# Side-chain changes in a minibinder against a pyridoxamine 5'-phosphate oxidase family protein

The target is a bacterial pyridoxamine 5'-phosphate oxidase family protein.

Target sequence: MKKMLAKQLPVQATSSPNGVPDIGPKRSLRLYDDRTLIYNENTGGQTLKNIKAGSKMAVVVIDREALDGYRFVGTPELFLAGKPFDDALTFAEKNGMKPPKYAVLIHIDSIYTLRSGPNAGTQL

Starting minibinder sequence: DEDDLTEQERFLLGALVELMRDVGRLSPEIQFEPDPDAEDDPDMVEFERMTRRLVRILRERAAAQ

This is the structural model for those sequences.
Amino acid sequence: MKKMLAKQLPVQATSSPNGVPDIGPKRSLRLYDDRTLIYNENTGGQTLKNIKAGSKMAVVVIDREALDGYRFVGTPELFLAGKPFDDALTFAEKNGMKPPKYAVLIHIDSIYTLRSGPNAGTQL
Amino acid sequence: DEDDLTEQERFLLGALVELMRDVGRLSPEIQFEPDPDAEDDPDMVEFERMTRRLVRILRERAAAQ
Repeated sequence: MKKMLAKQLPVQATSSPNGVPDIGPKRSLRLYDDRTLIYNENTGGQTLKNIKAGSKMAVVVIDREALDGYRFVGTPELFLAGKPFDDALTFAEKNGMKPPKYAVLIHIDSIYTLRSGPNAGTQL
Repeated sequence: DEDDLTEQERFLLGALVELMRDVGRLSPEIQFEPDPDAEDDPDMVEFERMTRRLVRILRERAAAQ
């Protein structure tokens, strides 16, 4: 799981209150601790609106060559200050990114494996 | 079209279906949000293009329901 998160392509989903999904890659997605993911929210778009409206967040991290990965379902929490925001600022600086508008912690509720074929979605 | 998908694209398509079911439902109104932090990373730019195409396929699939 840690190795997958270090070198894979992440995509996130949230939904509007009406259940309409919003899908987007997030380059900055990474492990915060063993129960939490973090990403830098710099778009200020529909994903942010959905989080503010109480949406869950789902994330996949993909190894396209191996055709595997992980799927996380979690609860997002926004930060404008404090340790999560400081971590996001440091990440942005280290990686040549603009300062984030928010740091977002994703408190992991469930983890599933991704596999090719009909058995995809096995819960861990 | 779906018939033109590579094995990697079919895998990602399935993963996107799972994401949408986790948070909501398949809908012709599915939205795509680009990542402004990805613009200078060629791998992320390519991934974003692929993902956008697959979201369009999912919109079409949902509309055919």

All structures, and all gains, losses and ties in binding, are computed rather than measured.

## 1. Ser27 to Phe and Asp37 to Asn

Binder Ser27 grazes target Val20, while Asp37 hydrogen-bonds to target Arg27 and Asn42 and rests against Met97. The pair would seem to leave predicted affinity far lower. No reliable pose emerges, so neither change can be singled out. The starting sequence remains the working design, which is replaced only when a variant ranks higher.

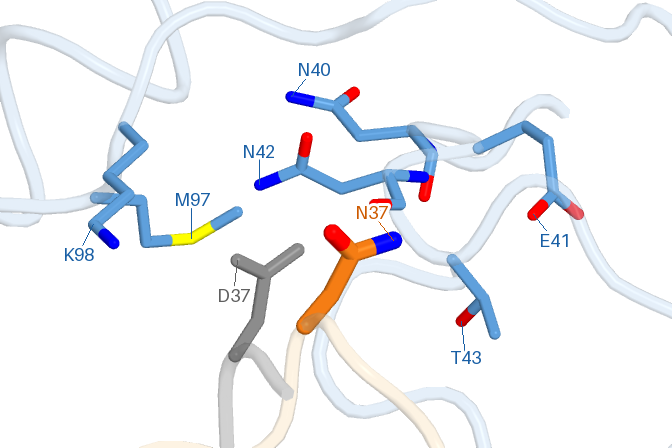
Asp37 to Asn, overlaid on the earlier pose near target Asn42 and Met97, with the old side chain gray, the new orange and target residues blue. Each close-up shows one of several predicted models, with close polar atoms joined by dashes; some don't hold up in repeat predictions, and the text doesn't count them.

## 2. Asp37 to Leu and Glu46 to Arg

Binder Asp37, which bonds to target Arg27 and Asn42, now changes alongside Glu46, which skims target Arg64. Checked in silico, this looks like a wash. Leu37 trades the Asn42 hydrogen bond for packing, and Arg46 approaches the similarly charged Arg64. Gains and losses may cancel.

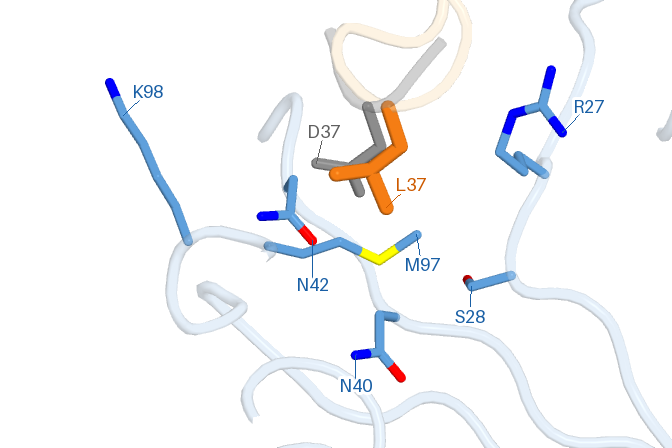
Asp37 to Leu beside target Arg27, Asn42 and Met97.

## 3. Met20 to Ala

Met20, in the binder's first helix, lies against target Pro21 and Ile23. Once it becomes Ala, the modelled interaction is strengthened, and the change is carried forward. Ala20 still touches Pro21, and binder Leu16 now reaches target Val11, suggesting that less bulk lets the helix settle better.

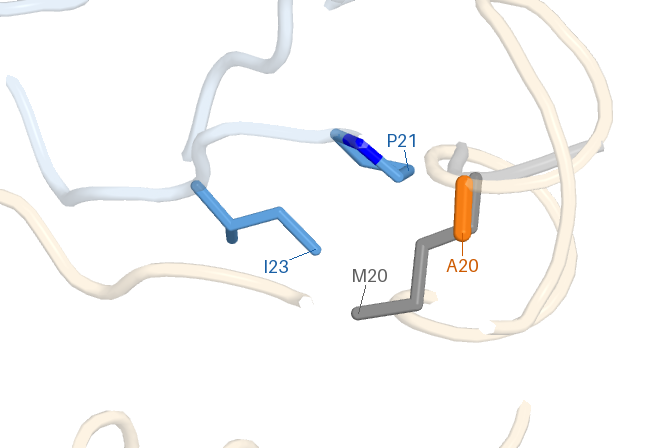
Met20 to Ala beside target Pro21 and Ile23.

## 4. Glu29 to Asp

The binder's loop residue Glu29 leans on target Val20. The computed call for shortening it is that binding is flat. Asp29 scarcely reaches Val20, so that contact probably contributes little.

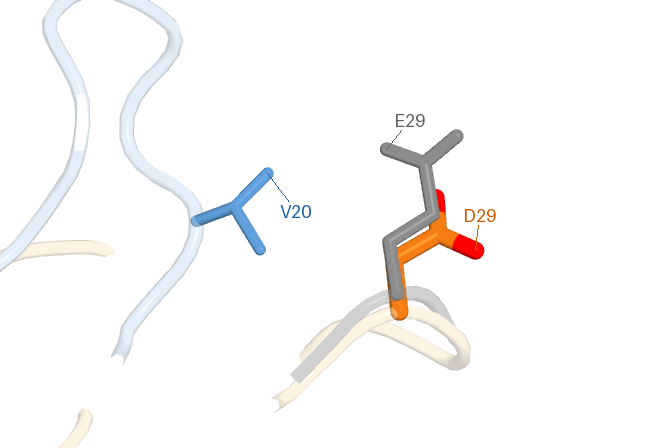
Glu29 to Asp near target Val20.

## 5. Pro36 to Val and Glu48 to Trp

Binder Pro36, in a loop, touches target Thr43, and Glu48, in the second helix, touches target Pro25. Against the working design, the variant is predicted to be equivalent. Val36 adds contact with target Asn42 and a backbone hydrogen bond to Thr43, apparently to little effect, while the bulky Trp48 finds no new partner.

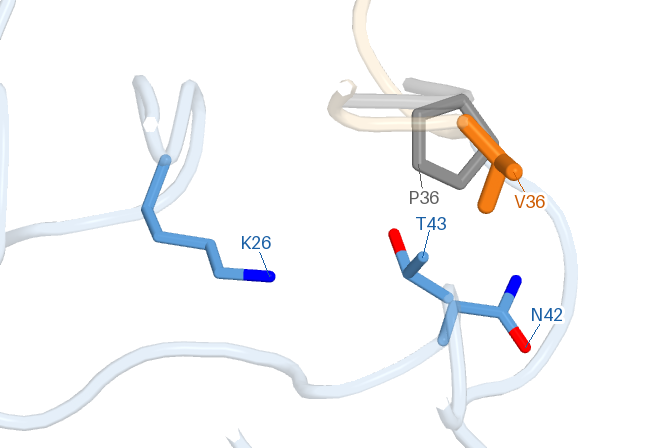
Pro36 to Val among target Lys26, Asn42 and Thr43.

## 6. Phe11 to His and Leu19 to Phe

Both sit in the binder's first helix. Phe11 covers a target patch including Ile62, Leu67 and Leu114, while Leu19 lies on target strand residues including Val11, Ala13, Ala58 and Val60. This variant is a weaker predicted binder than the working design. His11 covers less surface, and Phe19 extends to target Arg71 as binder Asp22 loses packing there. Crowding is plausible, though either change could be responsible.

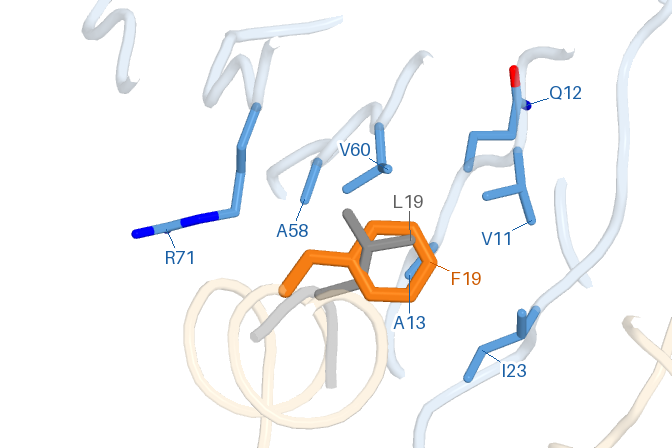
Leu19 to Phe among target Val11, Ala13, Ala58, Val60 and Arg71.

## 7. Gly24 to Leu

Binder Gly24, just past the first helix, brushes target Ser15 and Gly19. It would seem that Leu leaves predicted affinity much lower. The complex cannot be modelled with confidence; perhaps this turn needs glycine's backbone freedom or lacks room for a side chain.

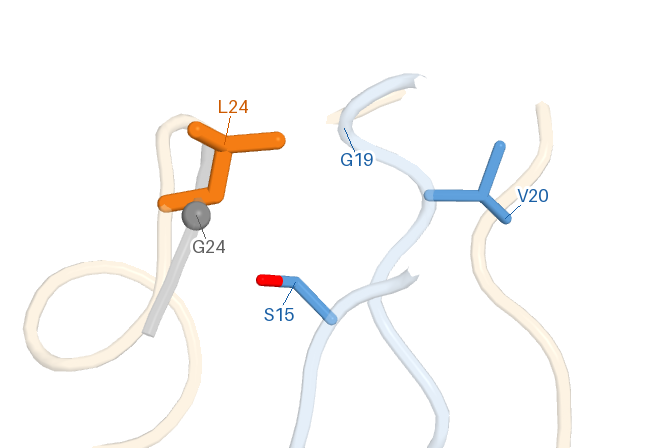
Gly24 to Leu near target Ser15, Gly19 and Val20.

## 8. Val23 to Gln

Val23 ends the binder's first helix, nestled among target Ala13, Thr14, Ser15, Met57 and Ala58. In silico, Gln looks like a large downgrade. It gains a hydrogen bond to target Ser55, but binder Arg25 loses its bonds to target Asn18 and Gly19. The longer, polar side chain probably displaces the adjoining loop.

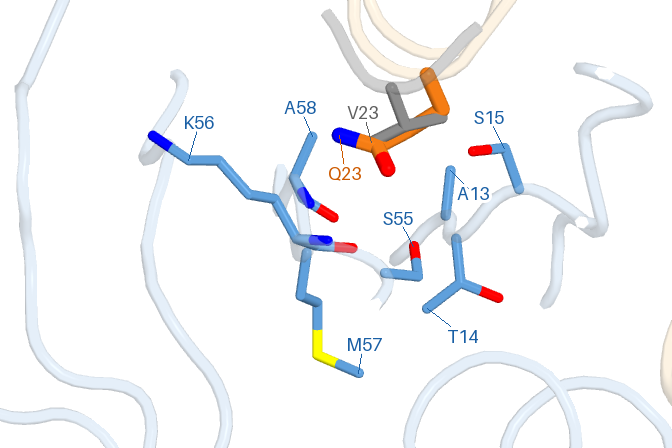
Val23 to Gln among target Ala13, Ser15, Ser55 and Ala58.

## 9. Val23 to Leu and Arg25 to Asn

Binder Val23 fills the same hollow, and Arg25 bonds to the target backbone at Asn18 and Gly19. Once both are changed, the modelled interaction is severely undermined. Leu23 loses packing with target Ser15 and Met57, and Asn25 makes neither loop bond. Hydrophobicity alone may not suffice at position 23, although the two effects are not separated.

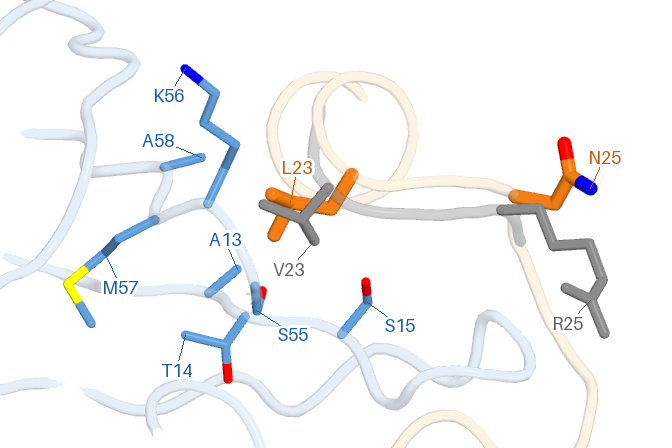
Val23 to Leu and Arg25 to Asn, with target Ala13, Ser15, Lys56 and Met57.

## 10. Phe11 to Gln

Binder Phe11 spreads over target Ile62, Leu67, Asp68 and Leu114 through Ser116. Here the prediction is that binding stays flat. Gln11 retains only Leu67, while binder Asp43 gains a salt bridge to target Arg64. Either such gains compensate, or the ring matters less than its contacts suggest.

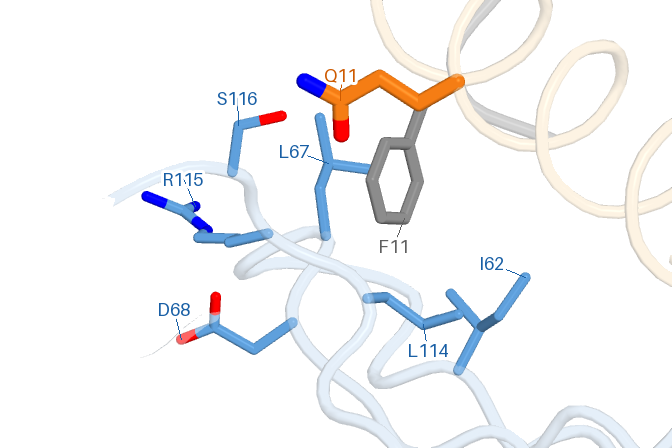
Phe11 to Gln near target Ile62, Leu67 and Leu114.

## 11. Phe11 to Tyr and Phe47 to Tyr

Binder Phe11 occupies the patch around target Leu67, and Phe47, in the second helix, meets target Leu9, Val11 and Pro25. Compared with the working design, computed binding is equivalent. Tyr11 bonds to the target backbone at Leu67 and Leu114, and Tyr47 does so at Leu9. These bonds may only repay the cost of removing water from the hydroxyls.

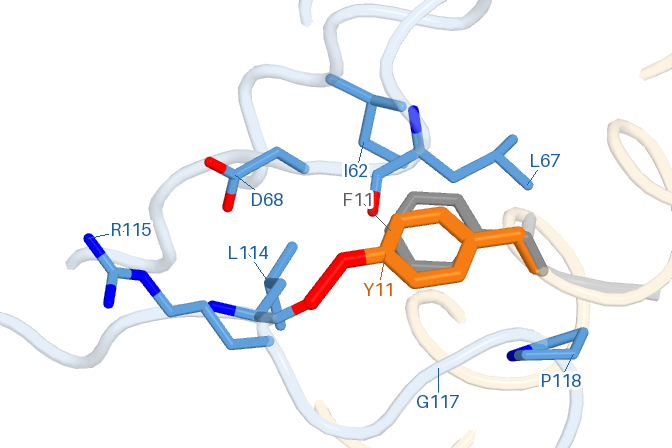
Phe11 to Tyr near target Ile62, Leu67, Leu114 and Gly117.

## 12. Gln31 to Thr

Gln31, in the binder's strand, pairs with the backbone of target Pro21 and Ile23 and touches target Asp22. The Thr variant is predicted to bind about as well as the working design. It adds a hydrogen bond to that aspartate and keeps the backbone pairing, which likely matters more than the side chain.

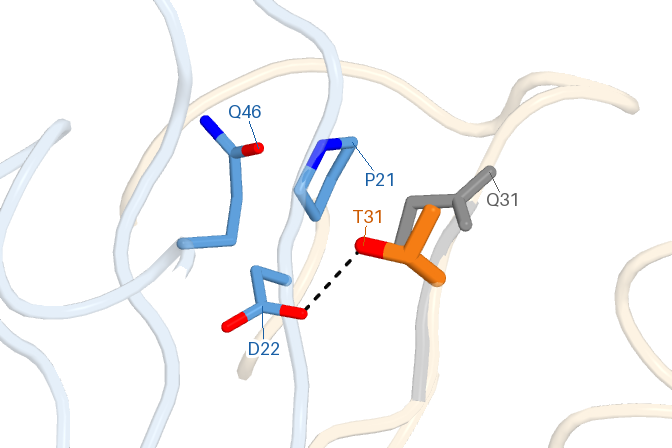
Gln31 to Thr beside target Pro21, Asp22 and Gln46.

## 13. Glu7 to Ile and Phe47 to Leu

Glu7, early in the binder's first helix, touches target Leu67, while Phe47 rests on target Leu9, Val11 and Pro25. With both changes made, the predicted interaction is strengthened, and both enter the working design. Each new residue keeps the same partners, but binder Asp41, Asp43 and Met44 gain contacts with target Arg27, Arg64 and Pro10, respectively. The smaller Leu47 may help seat the second helix, though it is not tested alone.

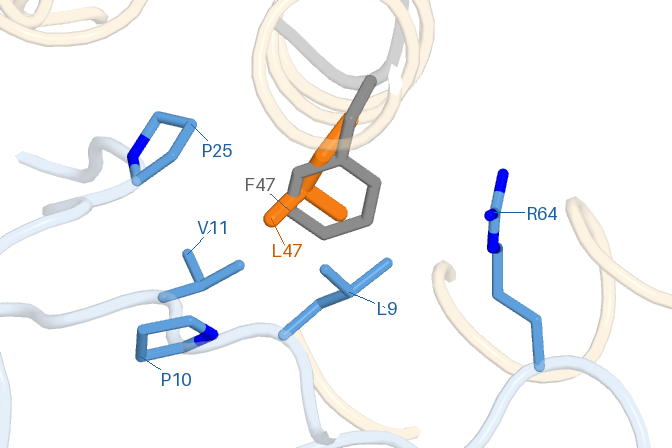
Phe47 to Leu among target Leu9, Pro10, Val11 and Pro25.

## 14. Val23 to Tyr and Pro34 to Tyr

Binder Val23 sits by target Ala13 and Ala58, and the loop residue Pro34 hardly reaches target Thr43. These changes appear to leave computed affinity far lower. Both tyrosines form hydrogen bonds, yet binder Leu19, Ala20 and Asp22 each lose contact with a target partner. The ring at position 23 probably pries the helix end away.

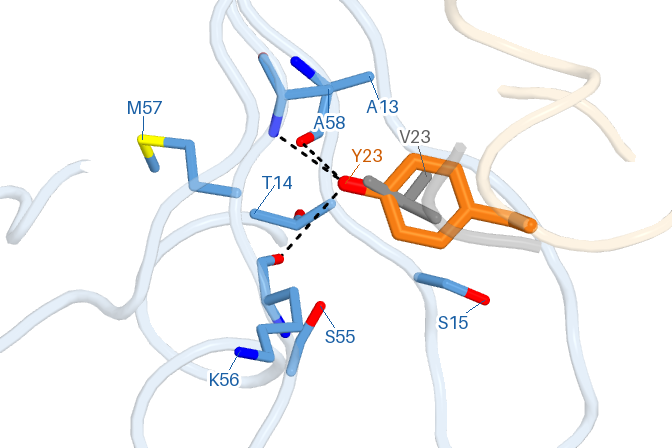
Val23 to Tyr among target Ala13, Ser15, Lys56 and Ala58.

## 15. Ile7 to Ala

Binder Ile7 lies against target Leu67. Checked computationally, trimming it looks like a wash. Ala7 nearly loses the contact, so this packing seems dispensable. That points toward Leu47 in round 13, although removing Glu7 could also have helped.

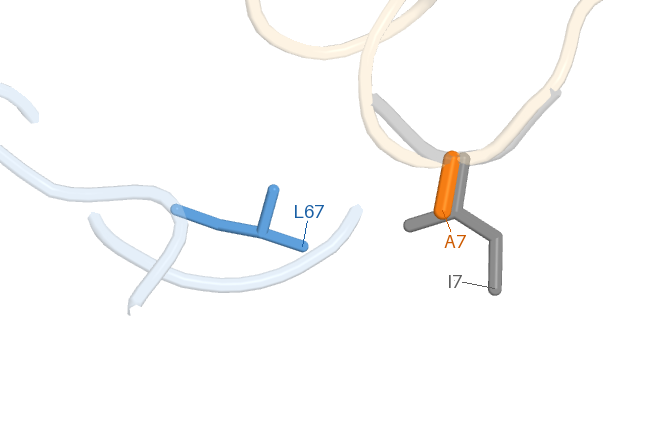
Ile7 to Ala beside target Leu67.

## 16. Ala15 to Arg and Leu19 to Tyr

Binder Ala15 faces target Val60 and Leu114, a helical turn from Leu19 on the target's strands. The call for this pair is that predicted binding is sharply down. Arg15 loses Val60, and Tyr19 reaches target Arg71 while binder Asp22 loses packing, as in round 6. This largely nonpolar surface seems to reject the added bulk, the charge, or both.

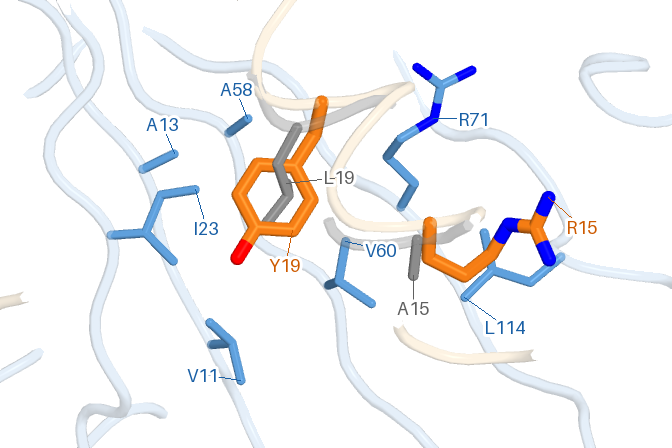
Leu19 to Tyr and Ala15 to Arg near target Val11, Val60, Arg71 and Leu114.

## 17. Gln8 to Glu and Thr51 to Val

Gln8, in the binder's first helix, touches target Arg64, and Thr51, in the second, touches target Pro25. Set against the working design, modelled binding is equivalent. Glu8 forms a salt bridge with Arg64, and Val51 shifts to target Val11. Competition from water may limit the bridge's value.

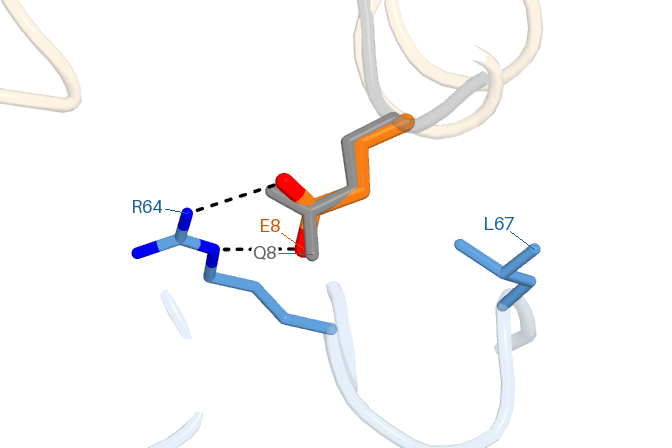
Gln8 to Glu beside target Arg64 and Leu67.

## 18. Glu48 to Met

Binder Glu48 now only grazes target Pro25. The Met variant is essentially no different from the working design in predicted binding. Met48 restores packing against Pro25, but, as with Trp in round 5, a more hydrophobic side chain here seems to add little.

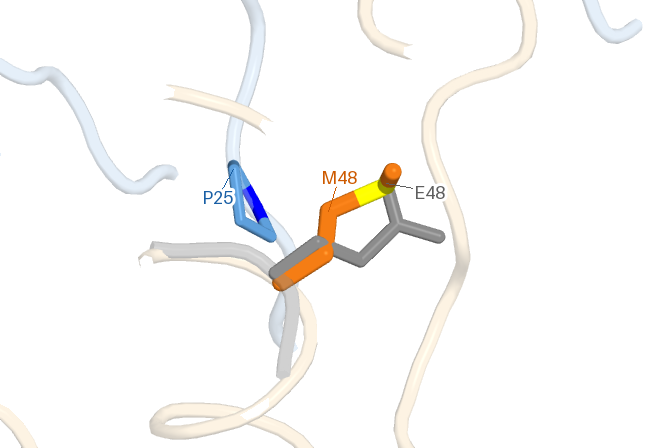
Glu48 to Met beside target Pro25.

## The best design and what the target favors

The best design carries Glu7 to Ile, Met20 to Ala and Phe47 to Leu. It is predicted to bind far better than the start, with a confidently modelled interface.

Final sequence: DEDDLTIQERFLLGALVELARDVGRLSPEIQFEPDPDAEDDPDMVELERMTRRLVRILRERAAAQ

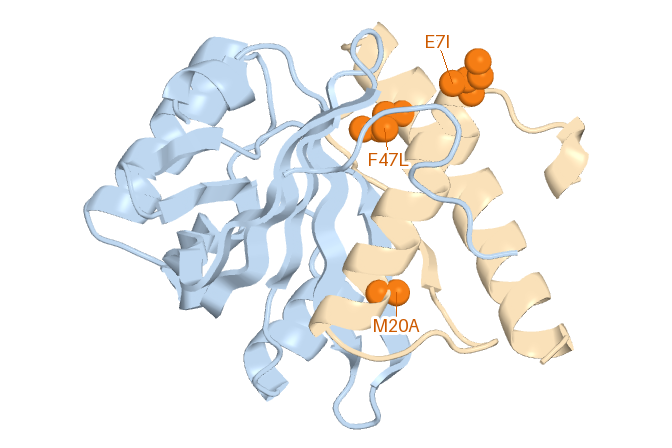
The final complex, with the target pale blue, the binder pale orange and side chains that differ from the start as orange spheres.

The predictions favor a first helix that lays compact nonpolar side chains on the target's strands: Ala15, Leu19, Ala20 and especially Val23, followed by Gly24. In the models, binder Glu18 and Asp22 pair with target Arg71, while binder Arg25, Gln31 and Glu33 hold the target backbone through hydrogen bonds. On the second helix, the favored design sets aliphatic Leu47 against target Leu9, Val11 and Pro25.

Binder positions 8, 11, 29, 31 and 48 tolerate at least some substitutions, and extra polar bonds there bring no predicted gain. The predictions argue against enlarging Val23 or Gly24 and, on the evidence of paired changes only, against bulky residues at 15 and 19 or Phe27 combined with Asn37. Overall, they reward a close fit more than added bulk or hydrogen bonds.